# Fitting an antibody to a clostridial DUF2922 protein

A surface that mixes greasy side chains with charged ones poses an awkward chemical problem. A binder must cover the first kind closely without stripping water from the second and leaving them unpartnered. Our target, a DUF2922 domain-containing protein from Clostridia, presents such a mixture on a helix and its neighboring loops and strands.

Target sequence: MSKTLELIFVNTAGSKVTLRVAEPRDNLLESEVRAVMEQIVAKDIFTSPGGSLVGVAGARLVSRDVTEMDIV

Starting antibody Fv: VH: QVQLVQSGAEVKKPGASVKLSCKASGYTFDLHFMHWVRQAPGQSLEWLGWIAPAIGLTQYSQKFQDRVTITRDTSARTSYMELSSLRSGDTAVYFCARDSNIKLDMSYDYWGKGTLVTVSS VL: DIQMTQSPDSLAVSLGERATINCKSSQSLLSKYRGRNYLAWYQQKPGQPPKVLIYWASTRFSGVPDRFSASGSGTDFTLTISSLQAADVAVYYCHQASGNSDTFGQGTKVEIK

Backbone model:
């Protein structure tokens, strides 16, 4: 099972921008993720085609499980 | 009470690497970025980079990005800074400093006492 | 990188008198995020790490005496010690966090005249 943390921001144009972090630690609190995202916006360290990141839109943890089917 | 305890002084030869540690206590380690800053004798403060401990995201100073690596061990509440290809100009006191993230004032509100790294040729 | 230039490099002031330190940045520190100038002032005494005095250009950090005040916006910033005490002898640094990389001024040494 692999996990990806998706951090969803809004740029100046109002479009969503997603930063993906592989293998996030377990037991992340929502408040921890929010604090990190607010810092990323405040630092203005990422750019996008629609401008700088100006807001936080959401975050999600995406898990992928693979179960091999017995077809061979 | 917030405390940042740094590893002991190091003496290195040119071309070596050094890995310094900064153990945090008295706060939720994952909620605050950790900065690394150095100060050469008699000189100003020079920022090396930061880490967001919750997710491992880092940003490095352009000057050091080819030689610096900042990591953390969240279970140990410890950040590490490794500087490679050392030269005499890297002789400095290396500080870790906590970003005040929650207030979003972006100041460094608590600092370690620093670790002296001496690079002698 | 945003360059931070302090003036003067050193300053000698009589006890009880006003000390004024200036800091200029090579570009505006008024961040688009929250409309703040992410400029801080630090005090450093010999053999010690820096200690934050001011954040957001003008807000005193908790526990900092009110003889310390600061002002400025954009590119020009000032730290003032309204009545210098012996405990205020130190090097003072401005620090910007509005750009991609953090940078510090070269420092201003404050001494008793």
């Amino acid at each position: 099972m692999s996990k990806t943390l998706e951090l969803i921001f809004v740029n100046t144009a109002g479009s969503k921008v997603t930063l993906r972090v592989a293998e996030p630690r377990d037991n992340l609190l929502e408040s921890e993720v929010r604090a990190v995202m607010e810092q990323i916006v405040a630092k203005d360290i990422f750019t996008s085609p629609g401008g700088s990141l100006v807001g936080v839109a959401g975050a999600r943890l995406v898990s992928r499980d693979v179960t091999e089917m017995d077809i061979v | 009470q917030v405390q940042l305890v740094q590893s002991g002084a190091e003496v290195k030869k040119p071309g070596a690497s050094v890995k310094l540690s900064c153990k945090a206590s008295g706060y939720t380690f994952d909620l605050h970025f950790m900065h690394w800053v150095r100060q050469a004798p008699g000189q100003s403060l020079e920022w090396l980079g930061w880490i967001a401990p919750a997710i491992g995201l880092t940003q490095y100073s352009q000057k050091f990005q080819d030689r610096v690596t900042i990591t953390r061990d969240t279970s140990a509440r410890t950040s590490y800074m490794e500087l490679s290809s050392l030269r005499s100009g890297d002789t400095a006191v290396y500080f870790c400093a906590r970003d005040s993230n929650i207030k979003l004032d972006m100041s460094y509100d608590y600092w370690g006492k620093g670790t002296l790294v001496t690079v002698s040729s | 990188d945003i360059q931070m230039t302090q003036s003067p490099d050193s300053l000698a002031v009589s006890l009880g008198e006003r000390a004024t330190i200036n800091c200029k940045s090579s570009q505006s520190l008024l961040s688009k995020y929250r409309g703040r100038n992410y400029l801080a002032w630090y005090q450093q005494k010999p053999g010690q790490p820096p200690k934050v005095l001011i954040y957001w250009a003008s807000t005193r950090f908790s526990g900092v005496p009110d003889r310390f005040s600061a002002s400025g916006s954009g590119t020009d910033f000032t730290l003032t010690i309204s009545s210098l005490q012996a405990a205020d002898v130190a090097v003072y640094y401005c620090h910007q966090a509005s750009g991609n990389s953090d940078t510090f001024g070269q420092g201003t040494k404050v001494e008793i005249k």

All structures and outcomes here are computed, with each effect resting on a prediction model's assessment of the interface rather than on measurement. Antibody residues are labelled VH or VL and numbered sequentially along each chain; unlabelled residues belong to the target. Each mutant is built on the running best and compared with it.

## The helix and its borders

What happens with serine in place of VH Phe33 and glutamine in place of VH Leu104? The phenylalanine rests on Val36 and Gln39, the leucine on Glu38.

Result: The modelled interaction gets weaker, and no reliable binding arrangement emerges. Both mutations remove hydrophobic surface facing the helix, so either could be responsible.

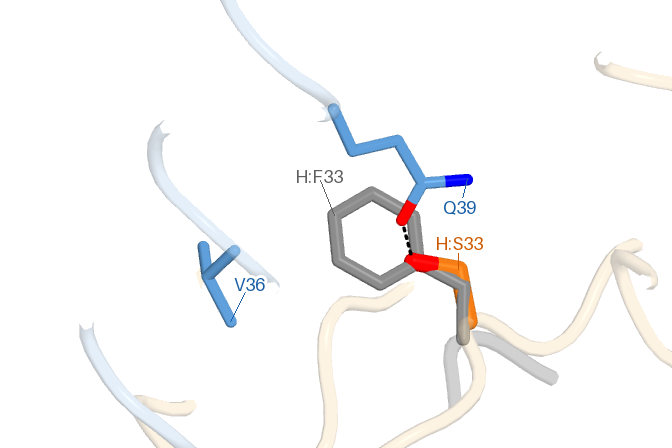
Serine in place of VH Phe33 near Val36 and Gln39, with the old side chain gray, the new one orange and target residues blue. Throughout, dashed lines are the polar contacts of just the one model drawn; some don't hold up in repeat predictions, and the text doesn't count them.

How about asparagine in place of VH Asp30 and tyrosine in place of VL Ser98? The aspartate forms a salt bridge with Arg25 but also lies against the like-charged Glu32. The serine only grazes Lys43.

Result: The pair is expected to enhance affinity and becomes the running best. VH Asn30 gives up the salt bridge and hydrogen-bonds to Glu32, which VH Ala54 now touches too. VL Tyr98 lies against Asp44 and hydrogen-bonds to it. Relieved repulsion and a longer reach may both help.

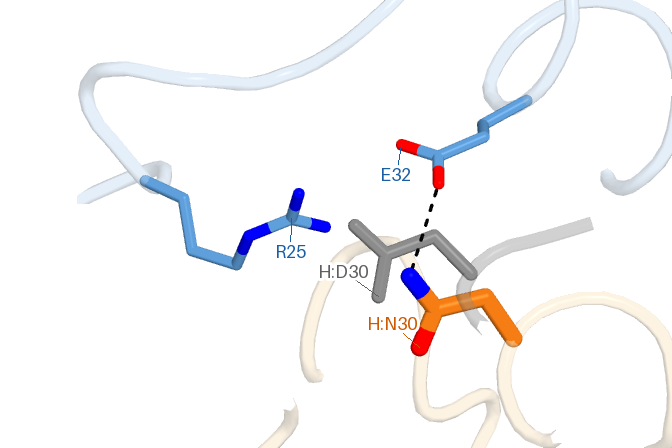
Asparagine in place of VH Asp30, with Arg25 and Glu32.

What do histidine in place of VH Phe33 and glutamine in place of VH Ala54 do? The ring covers Val36 and Gln39, while the alanine touches Glu32 and hydrogen-bonds to Arg25 through its backbone.

Result: These mutations are expected to reduce affinity sharply, and the complex cannot be modelled with confidence. A polar ring may suit Val36 poorly, or glutamine may crowd a tight space.

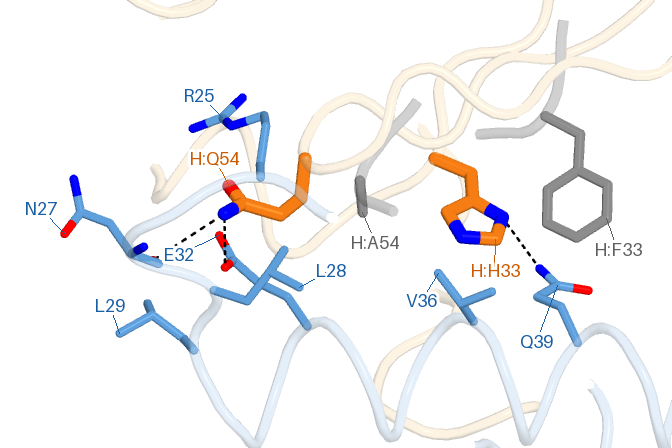
Glutamine in place of VH Ala54 and histidine in place of VH Phe33, near Arg25, Glu32, Val36 and Gln39.

What follows from tyrosine in place of VH Asn101 and leucine in place of VH Met106? The asparagine hydrogen-bonds to Gln39, and the methionine leans on Lys43.

Result: Predicted affinity is essentially unchanged, so the running best stands. VH Tyr101 contacts Ala35 and Gln39 and hydrogen-bonds to Glu38, while VH Leu106 meets Ala42 and Lys43. The new contacts may simply offset the lost hydrogen bond.

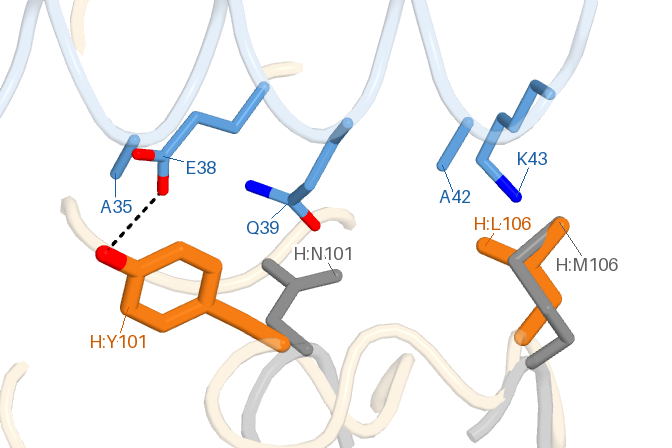
Tyrosine in place of VH Asn101 and leucine in place of VH Met106 near Glu38, Gln39 and Lys43, with the old binder overlaid on the new pose.

## The helix end and the hydrophobic patch

How does the design respond to tyrosine in place of VH Trp50 and tryptophan in place of VL Arg34? VH Trp50 sits against Ile45. The arginine touches Val41 and Ala42 and hydrogen-bonds to the Val41 backbone.

Result: The mutant is expected to reduce affinity. VH Tyr50 still reaches Ile45 and VH Leu57 picks up Phe46, but VL Trp34 keeps only a nonpolar contact with Val41. The smaller ring at VH 50 may cover Ile45 less fully.

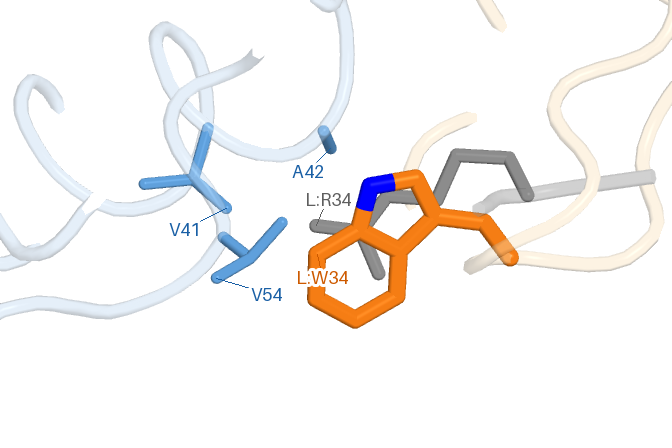
Tryptophan in place of VL Arg34, with Val41, Ala42 and Val54.

What about valine in place of VH Phe33 and arginine in place of VH Leu57? The originals contact Val36 and Gln39, and Val21, respectively.

Result: The modelled interaction gets much weaker, with no dependable pose. Valine probably cannot fill the ring's space, and arginine would bring a charge into greasy surroundings.

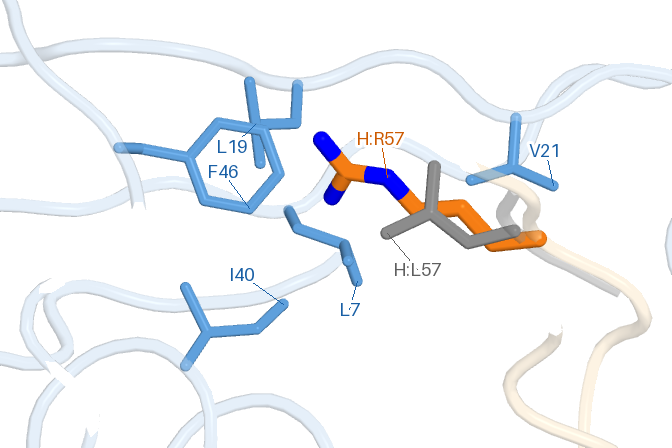
Arginine in place of VH Leu57, overlaid on the earlier design's pose near Leu19, Val21, Ile40 and Phe46.

What comes of leucine in place of VH Met106 with asparagine in place of VL Arg34? The methionine touches Lys43, and the arginine holds Val41 and Ala42.

Result: The modelled interaction stays level, and neither mutation is kept. Leucine preserves the Lys43 contact, while VL Asn34 has no consistent partner. Nearby, VL Ser31 bonds to the Ala42 backbone and VL Tyr33 meets Val41, perhaps compensating. The arginine seems dispensable in this setting.

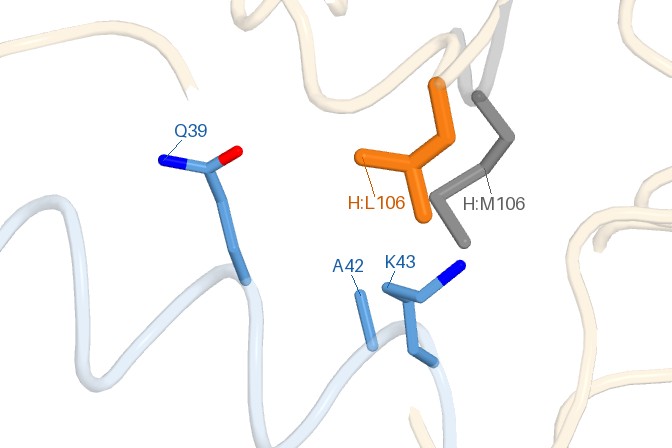
Leucine in place of VH Met106 near Gln39, Ala42 and Lys43, with the old binder overlaid on the new pose.

How do valine in place of VH Ala54 and tryptophan in place of VH Gln59 fare? The alanine lies beside Arg25 and Glu32, the glutamine against Phe46.

Result: The pair is expected to reduce affinity greatly, leaving the pose uncertain. Both mutations add bulk. Together with the earlier glutamine, this suggests limited room at VH 54, although tryptophan could also be at fault.

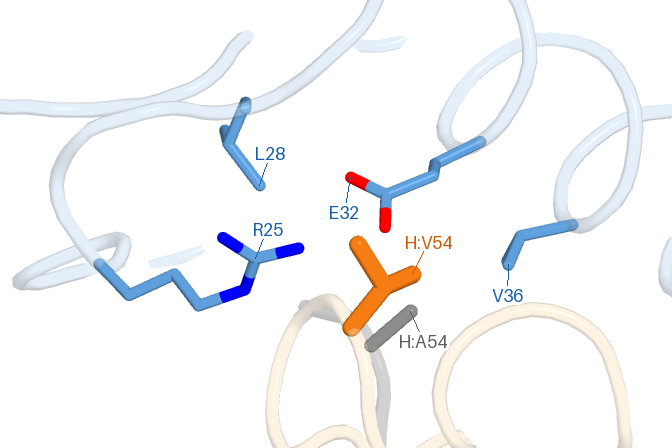
Valine in place of VH Ala54, with Arg25, Leu28, Glu32 and Val36.

What is the effect of threonine in place of VH Trp50 and methionine in place of VL Arg34? The tryptophan covers Ile45, and the arginine contacts Val41 and Ala42.

Result: The modelled interaction gets far weaker. VH Thr50 makes no lasting contact, VL Met34 retains only Ala42, and VH Ala54 leaves Glu32. Since an earlier mutant tolerates losing the arginine, uncovering Ile45 is the likelier cause.

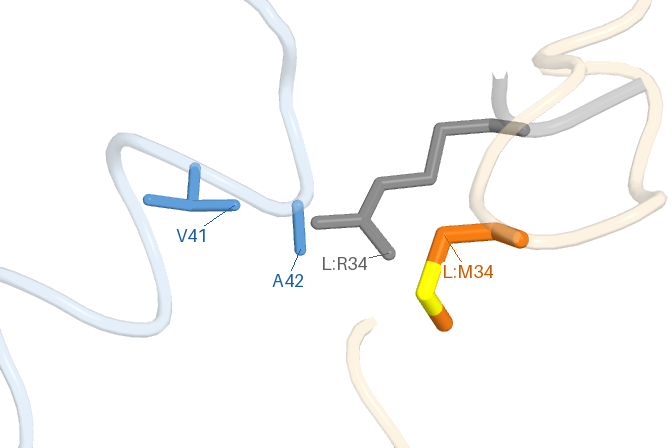
Methionine in place of VL Arg34, with Val41 and Ala42.

## The Asp44 loop and the helix face

What happens with phenylalanine in place of VH Leu31 and valine in place of VL Gly99? The leucine brushes Ala35 and Gln39, while the glycine shares a backbone hydrogen bond with Asp44.

Result: Expected affinity hardly moves, and the running best remains. VH Phe31 settles against Ser31 and Glu32, and its backbone bonds to Gln39. VL Val99 only skims Asp44, so a gain on one side may cancel a loss on the other.

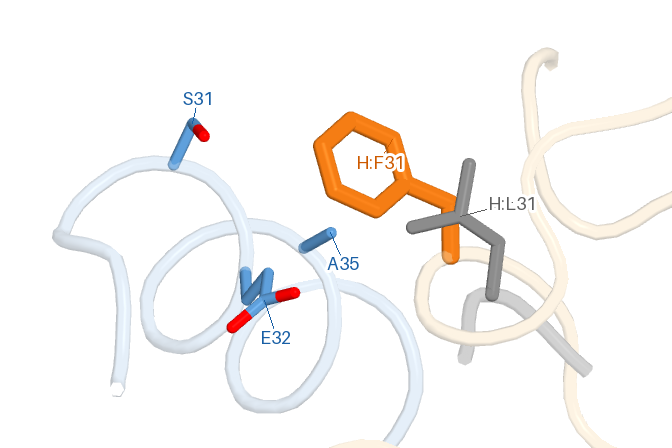
Phenylalanine in place of VH Leu31, with Ser31, Glu32 and Ala35.

How about valine in place of VH Trp50 and alanine in place of VL Gly99? These residues engage Ile45 and the Asp44 backbone, respectively.

Result: This combination is expected to reduce affinity. VH Val50 loses Ile45, VL Ala99 merely brushes the loop, and VL Tyr98 no longer lies snugly against Asp44. A larger side chain at VL 99 is tolerated in the previous mutant, so suspicion again falls on removing the tryptophan.

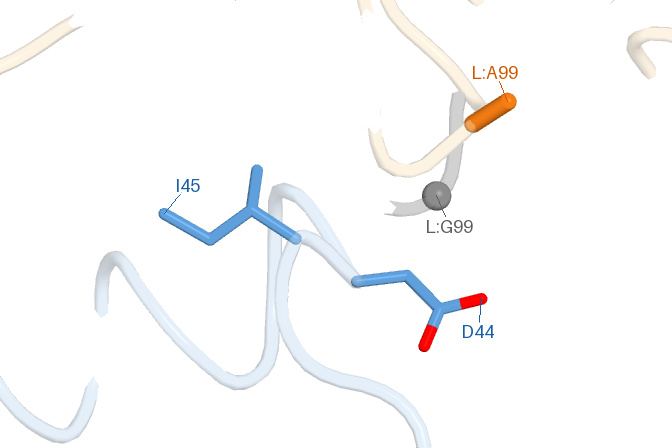
Alanine in place of VL Gly99, with Asp44 and Ile45.

What do leucine in place of VH Asp99 and arginine in place of VL Tyr98 do? In the running best, the aspartate forms a salt bridge with Lys43, and the tyrosine hydrogen-bonds to Asp44.

Result: The modelled interaction gets stronger, and both mutations carry forward. VL Arg98 forms a salt bridge with Asp44, while VH Leu99 has just a glancing contact with Gln39. Elsewhere, the VH Phe33 backbone bonds to Gln39, VH Leu104 meets Glu38 and VL Tyr38 meets Ala42. The new charge pair may help, as may removing a carboxylate that is costly to bury.

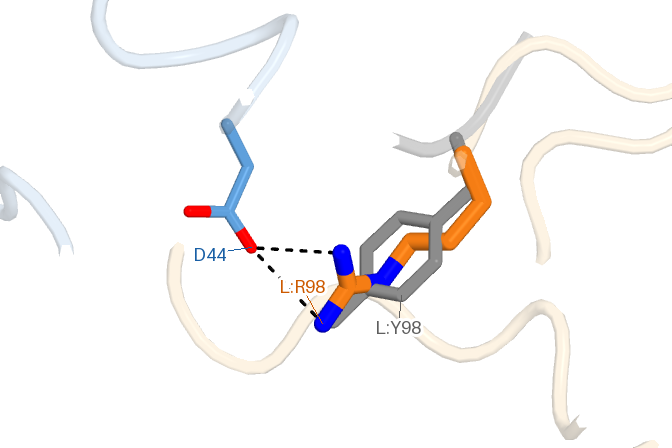
Arginine in place of VL Tyr98 beside Asp44, with the old binder overlaid on the new pose.

What follows from valine in place of VH Phe33 and isoleucine in place of VL Arg98? The phenylalanine engages Val36 and Gln39, and the arginine pairs with Asp44.

Result: The mutant is expected to reduce affinity substantially. VH Val33 holds Gln39 but loses Val36, and VL Tyr38 drops its hydrogen bond to the Ala42 backbone. VL Ile98 scarcely reaches Asp44 and cannot offer it a polar partner, so both mutations plausibly hurt.

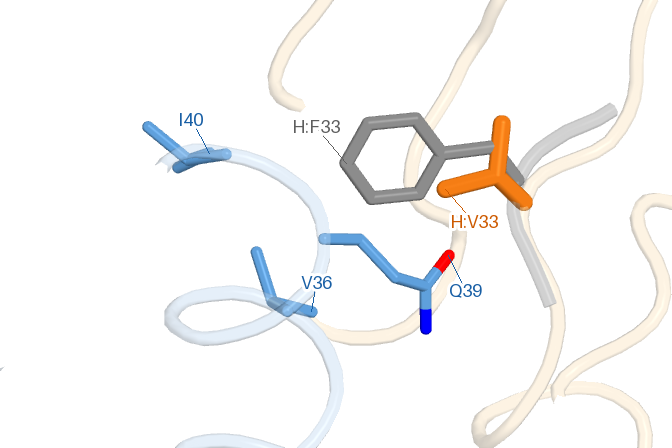
Valine in place of VH Phe33, with Val36, Gln39 and Ile40.

How do glutamine in place of VH Asn30 and histidine in place of VH Asn101 fare? The first asparagine hydrogen-bonds to Glu32, and the second rests on Gln39.

Result: The modelled interaction gets weaker. VH Gln30 touches Glu32 without the hydrogen bond, while VH His101 contacts Ala35 and Gln39. Since an earlier mutant accommodates a ring at VH 101, glutamine's extra carbon misplacing the amide is the more likely explanation.

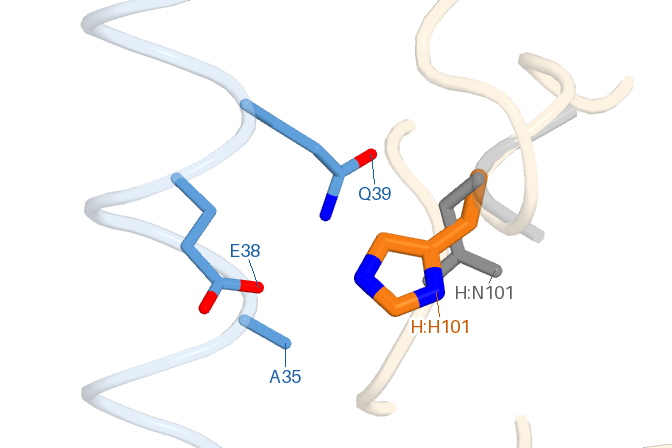
Histidine in place of VH Asn101, with Ala35, Glu38 and Gln39.

## Around Val36 and Ile45

What about asparagine in place of VH Phe33 and valine in place of VH Ile55? The ring contacts Val36 and Gln39, and the isoleucine nestles among Leu5, Val21, Leu28 and Val36.

Result: Predicted affinity falls steeply, and no convincing pose appears. Both mutations probably loosen the hydrophobic cover over Val36.

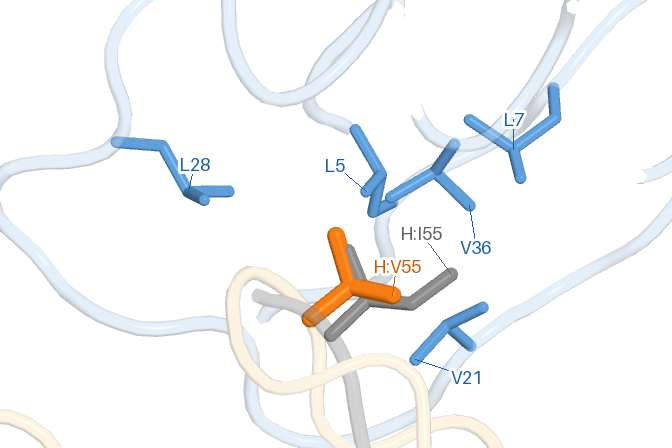
Valine in place of VH Ile55, with Leu5, Val21, Leu28 and Val36.

What comes of arginine in place of VH Ala52 and asparagine in place of VL Ser31? The alanine sits against Val36, whereas the serine has no regular target contact.

Result: The modelled interaction gets much weaker, and the antibody's placement becomes unreliable. Putting a long, charged side chain where a methyl group meets Val36 is the likelier problem.

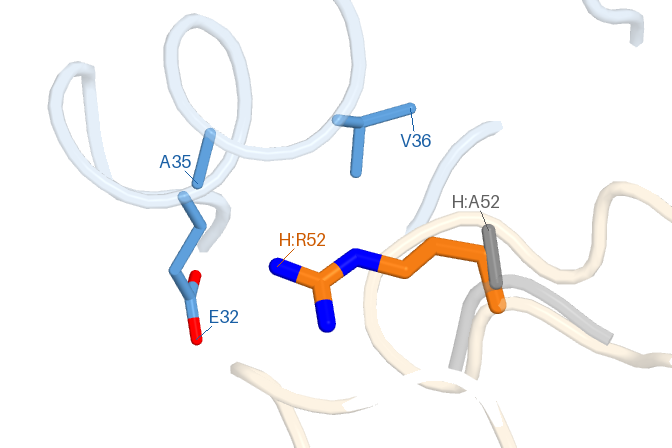
Arginine in place of VH Ala52, with Glu32, Ala35 and Val36.

How does the design respond to tyrosine in place of VL Arg98 and alanine in place of VL Asn100? The arginine forms a salt bridge with Asp44, and the asparagine grazes Ile45.

Result: The pair is expected to enhance affinity and becomes the running best. VL Tyr98 again lies against Asp44 and hydrogen-bonds to it, while VL Ala100 touches the loop only lightly. The VL Gly99 backbone bonds to that of Lys43, and VH Thr74 to Arg25. VH Phe33 trades Val36 and its Gln39 hydrogen bond for Ile45. Alanine may let the loop settle differently, though the contacts cannot apportion the credit.

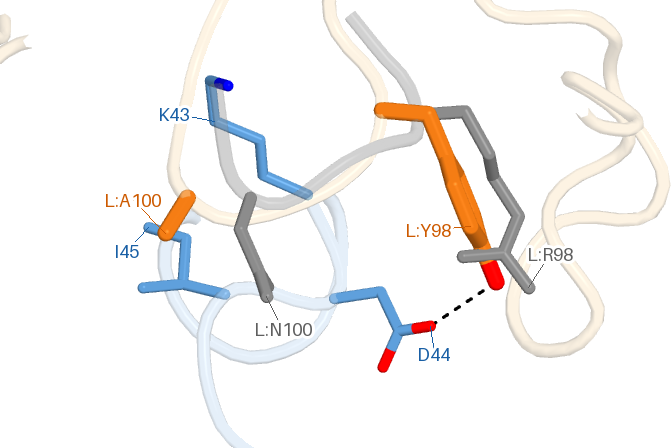
Tyrosine in place of VL Arg98 and alanine in place of VL Asn100, with Lys43, Asp44 and Ile45.

## What the target wants

That mutant is the overall best, with a confidently modelled interface and a predicted interaction far stronger than at the start. It differs by VH Asn30, VH Leu99, VL Tyr98 and VL Ala100.

Final design: VH: QVQLVQSGAEVKKPGASVKLSCKASGYTFNLHFMHWVRQAPGQSLEWLGWIAPAIGLTQYSQKFQDRVTITRDTSARTSYMELSSLRSGDTAVYFCARLSNIKLDMSYDYWGKGTLVTVSS VL: DIQMTQSPDSLAVSLGERATINCKSSQSLLSKYRGRNYLAWYQQKPGQPPKVLIYWASTRFSGVPDRFSASGSGTDFTLTISSLQAADVAVYYCHQAYGASDTFGQGTKVEIK

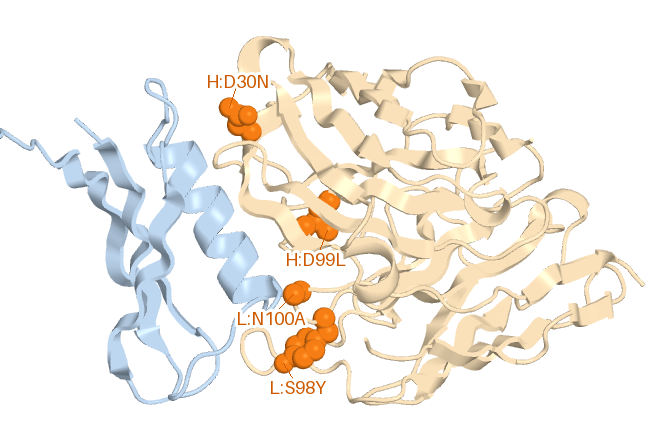
The final complex, with the target pale blue, the binder pale orange and side chains that differ from the start as orange spheres.

Mutations come in pairs, so lessons about single positions are inferences. The predictions favor a hydrophobic center, with VH Phe33 against Gln39 and Ile45, VH Trp50 on Ile45, VH Ile55 over Val21 and Val36, and VH Leu57 beside Phe46. Every mutant replacing either aromatic fares worse. Small alanines seem to suit VH 52 and 54.

Around that center, the predictions favor a short, neutral amide at VH 30 for Glu32, and a long hydrogen-bond donor, tyrosine or arginine, at VL 98 for Asp44. The best design also has leucine at VH 99 and alanine at VL 100, leaving VL Asp102 and the neighboring VL backbone to hold Lys43. VH 31, 101 and 106 appear more forgiving. The modelling argues against shrinking the central aromatics, crowding the VH alanines, burying charge in the hydrophobic patch or leaving Asp44 without a polar partner.